# Designing a minibinder for a Rhodotorula pseudouridine synthase

The target is the 21S rRNA pseudouridine(2819) synthase of Rhodotorula.

Target sequence: MAAKRFPQAIKRAPRSVPVSVRPPAPRPAPPHVDVNVAYLDPSQLVLNKPNRCAIQGVHGSQQRSTWDAILADLRTNYGRPDVHPVHRLDKSTTGCLLVARTKQVAQRLSLQFQTGQVQRNYLAVVHGQLKQGYKGDIEARLRVDDDRVRVAWPDDAEADTLAAATAWECLAASDRYSLLRLSPRVGARKHQLRVHCADVLQAPIVGDFKLAPDADHGAALDEVGLPHDTVMLHADSIAFWSWDKETKKRQRITANATPPADFRRFCRAHRLALVTATGGDVDSSE

Starting binder: SYVEAVLLFFKNNGALAERAAEGVERLMSRASPEERREAGRVVVRRFREGEIVPLHAESALGMLRALLEYVTDDEEVRRELEELIREIES

Computed backbone of the complex, before any changes:
Amino acid sequence: MAAKRFPQAIKRAPRSVPVSVRPPAPRPAPPHVDVNVAYLDPSQLVLNKPNRCAIQGVHGSQQRSTWDAILADLRTNYGRPDVHPVHRLDKSTTGCLLVARTKQVAQRLSLQFQTGQVQRNYLAVVHGQLKQGYKGDIEARLRVDDDRVRVAWPDDAEADTLAAATAWECLAASDRYSLLRLSPRVGARKHQLRVHCADVLQAPIVGDFKLAPDADHGAALDEVGLPHDTVMLHADSIAFWSWDKETKKRQRITANATPPADFRRFCRAHRLALVTATGGDVDSSE
Amino acid sequence: SYVEAVLLFFKNNGALAERAAEGVERLMSRASPEERREAGRVVVRRFREGEIVPLHAESALGMLRALLEYVTDDEEVRRELEELIREIES
């Protein structure tokens, strides 16, 4: 047994060392990802996160590869920035993702999230005809049961629930769909916007098969030729405080992320006029 | 409370009418008879005071009709709900 390890073929045995000591095969190159950066300065950046991207890797190789590809693209196009995400977006949610470039900045930004100093606005297309200019506020606590999020029942024990509040405004409406601006006021809970739309507003976000399986998402997406992993939820803007060393004052930074082509195509097909936080018309080609 | 929960639905009454009615039914099916009556009284009051408006008439009507089905033992509240429904339909 031991003798076979050494005196193998003169023609170079295919493996002159045991498999356990040779270096591992290089990983294949990650798929190419073209990530947009909505804002960049020395302290932080705001990504326009694409669909199908989980931030810290979901156990499941595909989602990890997407985040790794984003990091590689950032390294290629912006050098080797340290990247410290300070909040999360769902895998299927696109748009503004705030990333610190140092651990110290990450700690400061995380404190702003904890103390309600970060303002976020989302765009969503929901099922149903609302009326342009209508607005409301959804103050409804959430409960997590077996990785599912729902609005808490009034008789749920308060210790088992999480505070959550979402402001909404209807920006445009068609006969079957409405474009909303959604602003989390309290909480940044997993699926908060999706659950508040589905369970309180009774206007599920288009494409939310998981949290509103009773709505006809397939028909809505098929009408426009969109894949069924499309959820019509986009983190349109984020505003936060940043320290300016030159002026020795804090400044308010607002970053805006252009809605992805799929979101814009749905809105165009249904005549939902799409206006960014900067007031620009974003229904152009792509 | 279930009264507060159903008021939240009425304050946000711009959704799909059938789904909105089902939401009220789910809440009121779990509420006590006294909570159902109180929900009826409070909803009518908030509409009369202008704090709740029928943002989408079909959705508001669906929710009001669902609530009416759960207030079975208070004829005054039932009459007020019916009157409100007629006003929104007109």
């Amino acid at each position: 047994m031991a003798a076979k390890r050494f005196p193998q073929a003169i023609k170079r045995a295919p493996r002159s060392v045991p498999v356990s000591v040779r270096p591992p095969a290089p990983r294949p190159a990650p798929p190419h990802v073209d990530v947009n950066v909505a804002y960049l300065d020395p302290s932080q950046l705001v990504l326009n996160k694409p669909n199908r991207c989980a931030i810290q890797g979901v156990h499941g190789s595909q989602q990890r590869s997407t985040w790794d590809a984003i990091l590689a693209d950032l390294r290629t196009n912006y050098g080797r920035p340290d990247v410290h995400p300070v909040h999360r977006l769902d895998k299927s949610t696109t748009g503004c993702l705030l990333v610190a470039r140092t651990k110290q900045v990450a700690q400061r930004l995380s404190l702003q999230f904890q103390t309600g100093q970060v303002q976020r606005n989302y765009l969503a297309v929901v099922h149903g005809q609302l009326k342009q200019g209508y607005k409301g506020d959804i103050e409804a606590r959430l409960r997590v049961d077996d990785d599912r999020v729902r609005v808490a029942w009034p008789d749920d024990a308060e210790a088992d629930t999480l505070a959550a509040a979402t402001a909404w405004e209807c920006l445009a409406a068609s006969d079957r769909y409405s474009l909303l601006r959604l602003s989390p006021r309290v909480g940044a809970r997993k699926h908060q916007l999706r659950v508040h739309c589905a369970d309180v507003l009774q206007a599920p976000i288009v494409g939310d098969f998981k949290l509103a399986p009773d709505a006809d998402h397939g028909a809505a997406l098929d009408e426009v030729g969109l894949p069924h992993d499309t959820v019509m939820l986009h983190a349109d803007s984020i505003a936060f405080w940043s320290w300016d060393k030159e002026t020795k004052k804090r400044q308010r930074i607002t970053a805006n992320a252009t809605p992805p082509a799929d979101f814009r195509r749905f809105c165009r097909a249904h005549r939902l006029a799409l206006v960014t936080a900067t007031g620009g018309d974003v229904d152009s080609s792509e | 409370s279930y009264v507060e929960a159903v008021l939240l639905f009425f304050k946000n009454n711009g959704a799909l009418a059938e789904r909105a009615a089902e939401g009220v039914e789910r809440l009121m099916s779990r509420a006590s008879p006294e909570e159902r009556r109180e929900a009826g009284r409070v909803v009518v009051r908030r509409f009369r005071e202008g704090e709740i408006v029928p943002l989408h008439a079909e959705s508001a009507l669906g929710m009001l009709r669902a609530l009416l089905e759960y207030v079975t033992d208070d004829e005054e509240v039932r009459r007020e709900l019916e009157e409100l429904i007629r006003e929104i339909e007109s």

All structures and binding effects described here are computed predictions, and none has been measured.

## Step 1: Y2A + N12Y + L16D

Binder Tyr2 rests on target Pro154 and hydrogen-bonds to Asp155, binder Asn12 hydrogen-bonds to target Trp168, and binder Leu16 lies against target His127 and Gly128. What happens with Y2A + N12Y + L16D?

The design ranks far worse than the start, which remains the incumbent, or best design so far. No reliable complex emerges. Lost packing, lost hydrogen bonds or crowding by the new tyrosine could each be responsible.

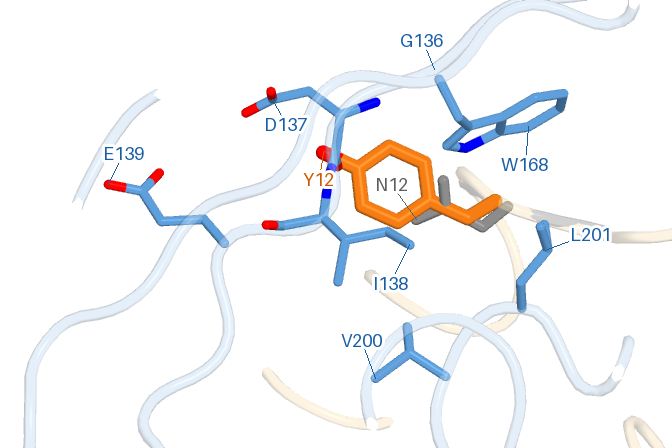
N12Y overlaid on the earlier pose, with the old side chain gray, the new one orange, and target residues including Asp137, Ile138 and Trp168 blue. Only one of the repeated predictions is pictured each time, with dashes for its possible hydrogen bonds; the text goes by what most predictions agree on, which may be fewer bonds.

## Step 2: R30E

In the binder's second helix, Arg30 leans on target Trp153 and forms a salt bridge with Asp155. What does reversing its charge with R30E do?

This variant is predicted to bind far worse and is dropped. It has no dependable placement, probably because glutamate turns attraction to target Asp155 into repulsion.

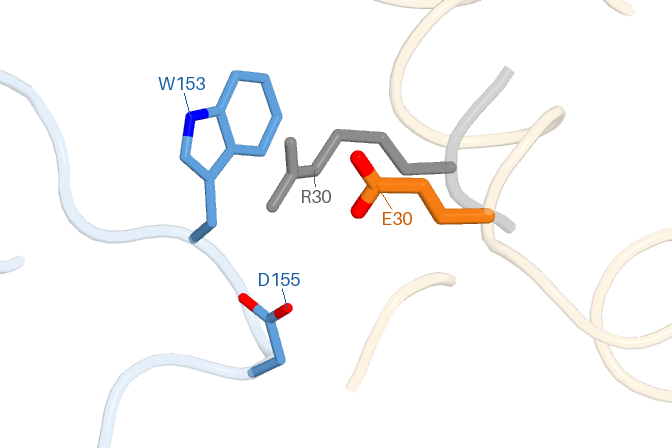
R30E beside target Trp153 and Asp155.

## Step 3: F9Y + E58P

Phe9, in the binder's first helix, touches target Val200, while Glu58, in its fourth, has no steady target partner. How does F9Y + E58P fare?

The modelled interface improves, and both changes enter the incumbent. Binder Tyr9 keeps the contact with target Val200 and hydrogen-bonds to the backbone of Asp199. Binder Ala5, Asn12 and Ala15 also gain packing. The added hydroxyl is a plausible cause, though its effect cannot be separated from the proline's.

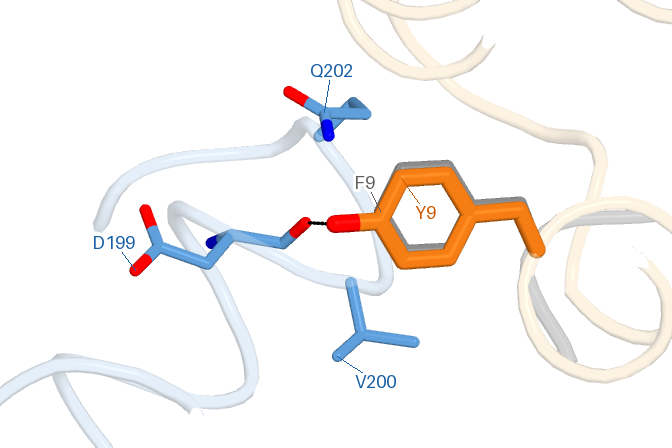
F9Y near target Asp199, Val200 and Gln202.

## Step 4: A15Y + L27K

Ala15, in the loop after the binder's first helix, sits against target Gly128 and Leu130. Binder Leu27, in the second helix, meets target Trp153. What follows from A15Y + L27K?

The pair ranks far worse than the incumbent and is discarded. With no trustworthy bound structure, the cause is uncertain: tyrosine may overfill alanine's space, or charged lysine may replace leucine poorly against the tryptophan.

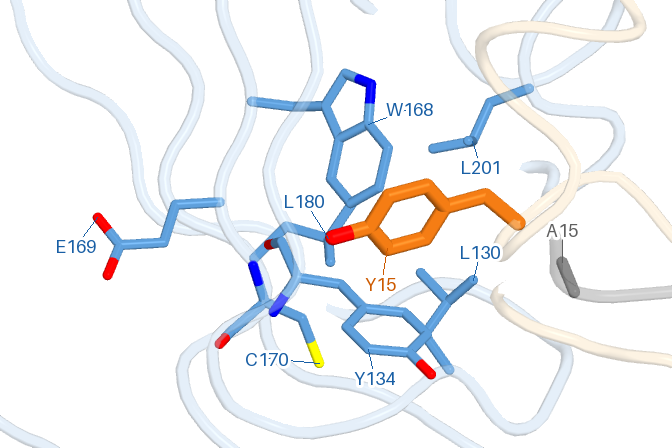
A15Y overlaid on the earlier pose, near target Leu130, Tyr134, Trp168 and Leu201.

## Step 5: Y2E + L8E

In the binder's first helix, Tyr2 contacts target Pro154 and Asp155, and Leu8 covers target Ala140 and Val200. What if Y2E + L8E makes both acidic?

The modelled interface deteriorates sharply, so the incumbent stays. No convincing binding arrangement remains. Glutamate at position 2 may repel target Asp155, while at position 8 it would bring charge onto a nonpolar patch.

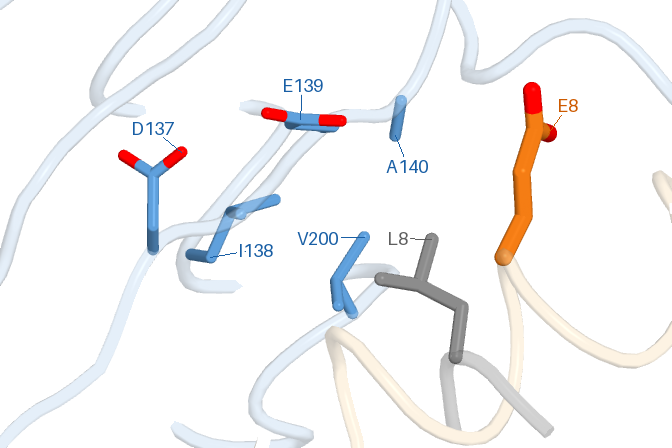
L8E among target Ile138, Glu139, Ala140 and Val200.

## Step 6: Y2F + A15M

Y2F removes the hydroxyl from binder Tyr2, a hydrogen-bond partner of target Asp155. A15M lengthens binder Ala15 beside target Gly128 and Leu130. Where does the combination rank?

It ranks far worse, and neither change is kept. The binder cannot be placed with confidence. A missing hydrogen bond, a crowded loop or both could account for this.

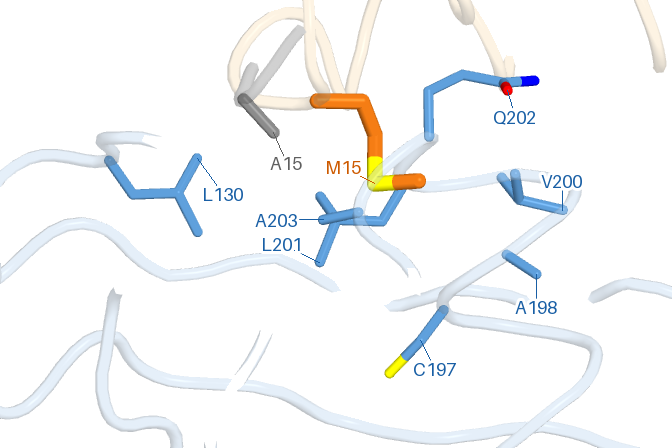
A15M overlaid on the earlier pose, near target Leu130, Leu201 and Ala203.

## Step 7: Y9M + E22R + V53I

Binder Tyr9 engages target Asp199 and Val200. Neither Glu22, in the binder's second helix, nor Val53, in a later loop, has a lasting target contact. What comes of Y9M + E22R + V53I?

The design is predicted to bind better and becomes the incumbent. Binder Met9 gives up the hydrogen bond and settles against target Gln202, binder Arg22 forms a salt bridge with target Asp214, and binder Ile53 still lacks a steady partner. Binder Leu8 and Asn12 lose some packing. The new charge pair may outweigh these losses, but no change is tested alone.

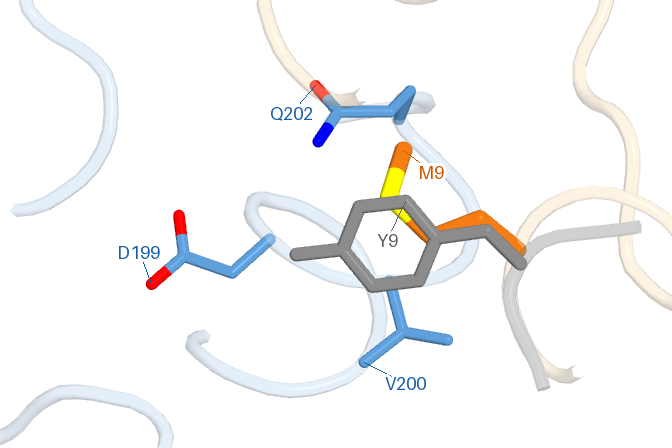
Y9M beside target Asp199, Val200 and Gln202.

## Step 8: G14L + A15V + G23S

Binder Gly14 shares a backbone-to-backbone hydrogen bond with target Leu201. Binder Ala15 now meets target Gly128 and Gln129, and binder Gly23, in the second helix, grazes target Gln202. What does enlarging them with G14L + A15V + G23S do?

The variant ranks far worse and is set aside. Yet all three new side chains make contact: Leu14 with target Leu201 and Gln202, Val15 additionally with target Leu130, and Ser23 with target Gln202, which binder Met9 leaves. These contacts do not explain so large a decline; strain in the loop might.

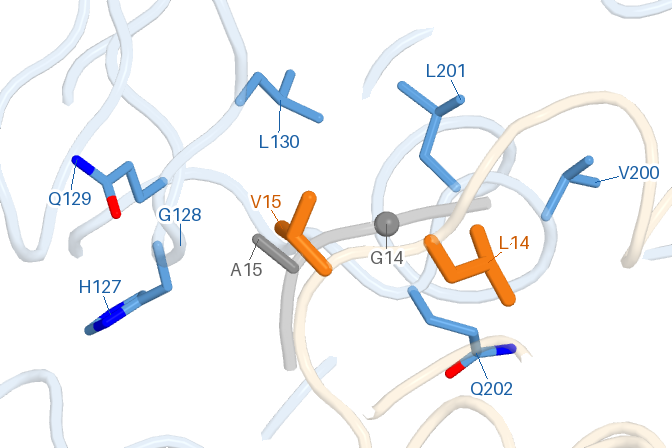
G14L and A15V near target Gly128, Gln129, Leu130, Leu201 and Gln202.

## Step 9: M9K + L16S + H56T

Binder Met9 lies on target Gln202, binder Leu16 covers target His127 and Gly128, and binder loop residue His56 brushes target Gln129. How does M9K + L16S + H56T compare?

It is predicted to bind far worse, leaving the incumbent in place. Binder Lys9 hydrogen-bonds to the target's Asp199 backbone, and binder Thr56 stays marginal. However, binder Ser16 holds no steady contact, and binder Arg19 loses its hydrogen bond to target Gln202. Those losses may cost more than the lysine gains.

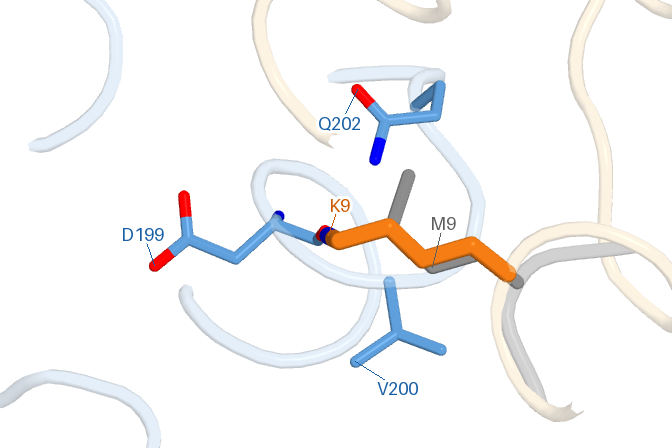
M9K near target Asp199, Val200 and Gln202.

## Step 10: L16F

The binder's loop sets Leu16 against target His127 and Gly128. What happens when L16F puts an aromatic ring there?

The modelled interface deteriorates greatly, so leucine stays. Binder Phe16 touches the same residues, while neighbouring Ala15 trades target Gly128 and Gln129 for Ala203. Although binder Leu8 and Leu55 gain contacts, the ring may push the loop into a poorer fit.

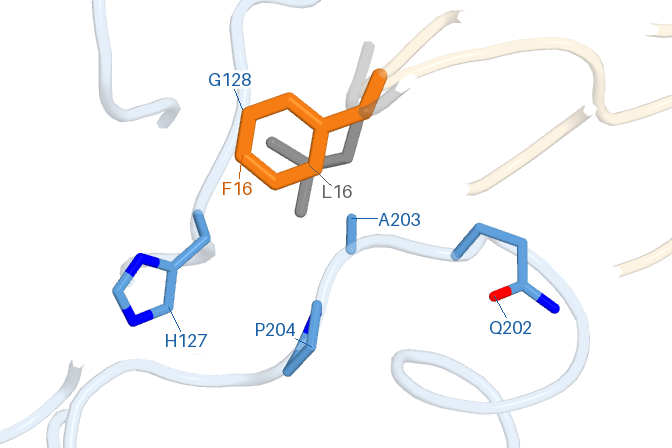
L16F beside target His127, Gly128 and Ala203.

## Step 11: R19E

From the binder's second helix, Arg19 hydrogen-bonds to target Gln202 and the Ala198 backbone, lies along Gln202 and Pro204, and forms a salt bridge with Asp214. What is the effect of R19E?

The design ranks far worse, and arginine is retained. No credible complex is found. Glutamate cannot donate arginine's hydrogen bonds and probably repels target Asp214.

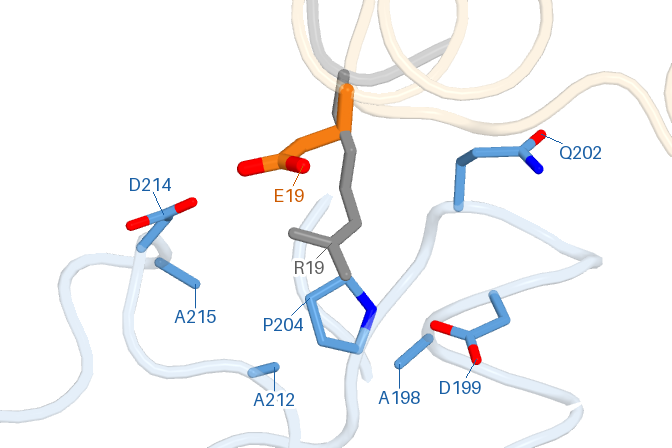
R19E among target Ala198, Gln202, Pro204 and Asp214.

## Step 12: L8E + R19Y + R22K

Binder Leu8 now rests on target Ile138 and Val200. Binder Arg19 bonds to target Ala198 and Gln202 and, like binder Arg22, pairs with target Asp214. How does L8E + R19Y + R22K turn out?

Predicted to bind far worse, it does not replace the incumbent. Binder Lys22 preserves its salt bridge, but Glu8 only skims the target. Binder Tyr19 packs into arginine's site without the hydrogen bonds or salt bridge, and the binder's loop contacts shift. Filling that site may not be enough, though lost leucine packing could matter as much.

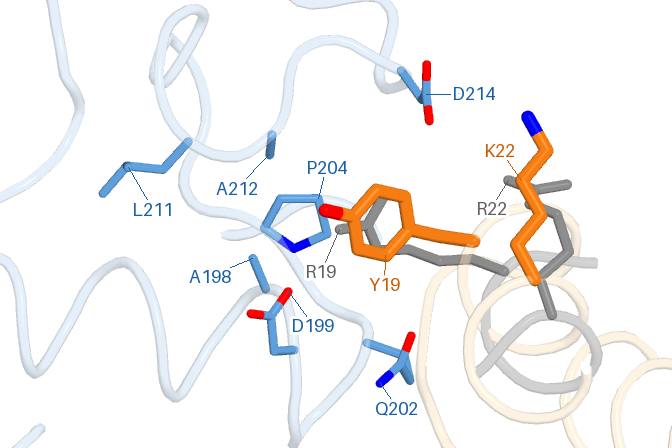
R19Y and R22K near target Ala198, Gln202, Pro204 and Asp214.

## Step 13: A20S

Ala20, in the binder's second helix, makes only glancing contact with target Gln202. What does adding a hydroxyl through A20S do?

The design ranks better and takes over as incumbent. Binder Ser20 still only grazes target Gln202, so its own contacts do not explain the gain. Elsewhere, binder Leu8 regains target Ala140, and the backbone of binder Leu55 hydrogen-bonds to target Tyr134. A subtle repositioning may help, but both contacts also appear with L16F, so they do not guarantee improvement.

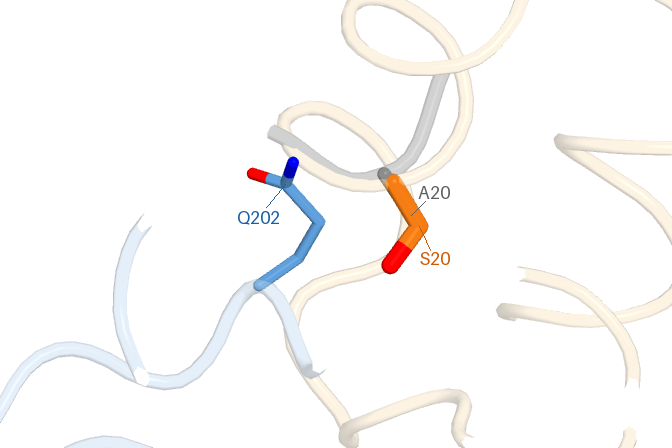
A20S beside target Gln202.

## Step 14: L8F + R30Y

Binder Leu8 nestles among target Ile138, Ala140 and Val200, while binder Arg30 engages target Trp153 and Asp155. What if L8F + R30Y makes both aromatic?

The modelled interface deteriorates severely, and the incumbent stands. The binder's position becomes uncertain. Phenylalanine may be too bulky for leucine's place, and tyrosine cannot supply the salt bridge.

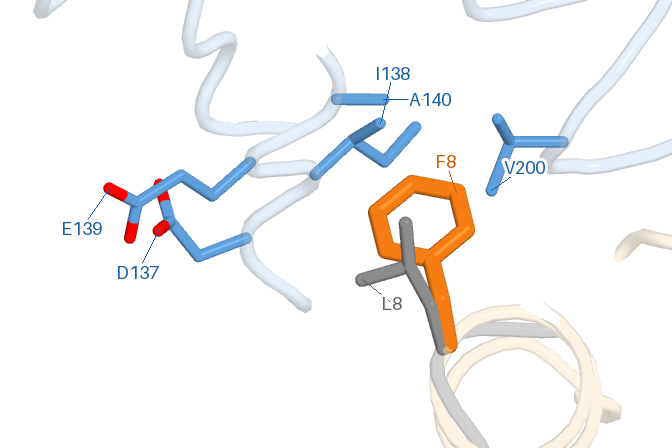
L8F overlaid on the earlier pose, near target Ile138, Ala140 and Val200.

## Step 15: S1E + R30N

The binder's terminal Ser1 lightly touches target Pro154, and its Arg30 spans target Trp153 and Asp155. Where does S1E + R30N leave the design?

It ranks far worse, and both changes are dropped. Binder Glu1 remains peripheral, while binder Asn30 loses the salt bridge and scarcely reaches target Trp153. Binder Arg26 and His56 gain contacts, but binder Gly14 loses its bond to target Leu201. Removing the arginine is the likelier cause, in line with R30E.

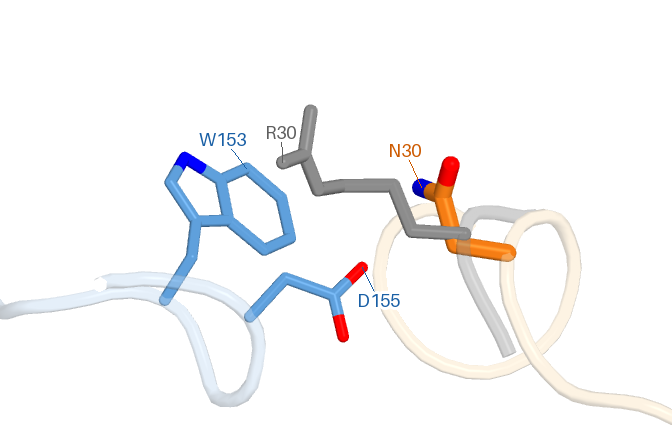
R30N beside target Trp153 and Asp155.

## The final design

The best design comes from step 13. It carries F9M + A20S + E22R + V53I + E58P relative to the start and is predicted to bind far better, with a confidently modelled interface.

Final binder: SYVEAVLLMFKNNGALAERSARGVERLMSRASPEERREAGRVVVRRFREGEIIPLHAPSALGMLRALLEYVTDDEEVRRELEELIREIES

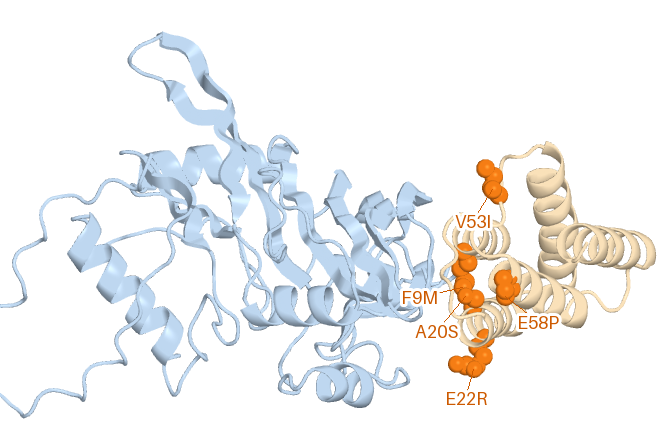
The final complex, with the target pale blue, the binder pale orange and side chains that differ from the start as orange spheres.

## What this target wants from a binder

The predictions favor arginine at binder positions 19 and 30, where it combines packing with salt bridges to target Asp214 and Asp155, respectively. Reversing either charge is enough to rank far worse. They also favor leucine over phenylalanine at position 16, against target His127 and Gly128, and serine over alanine at 20, for reasons that remain unclear.

Combined changes give less direct support for small binder residues at 14 and 15, leucine at 8 on the target's Ile138, Ala140 and Val200 patch, and leucine at 27 on target Trp153. The same holds for binder Tyr2 and Asn12, which hydrogen-bond to target Asp155 and Trp168. Position 9 accommodates tyrosine or methionine. Binder Arg22 may help, although its salt bridge is not among the final design's steady contacts. Binder Leu55, against target Tyr134 and Trp168, is never varied.

The predictions argue against acids facing the target's aspartates or nonpolar patch, and against extra bulk in the binder's loop at positions 14 to 16, even when that bulk adds contacts.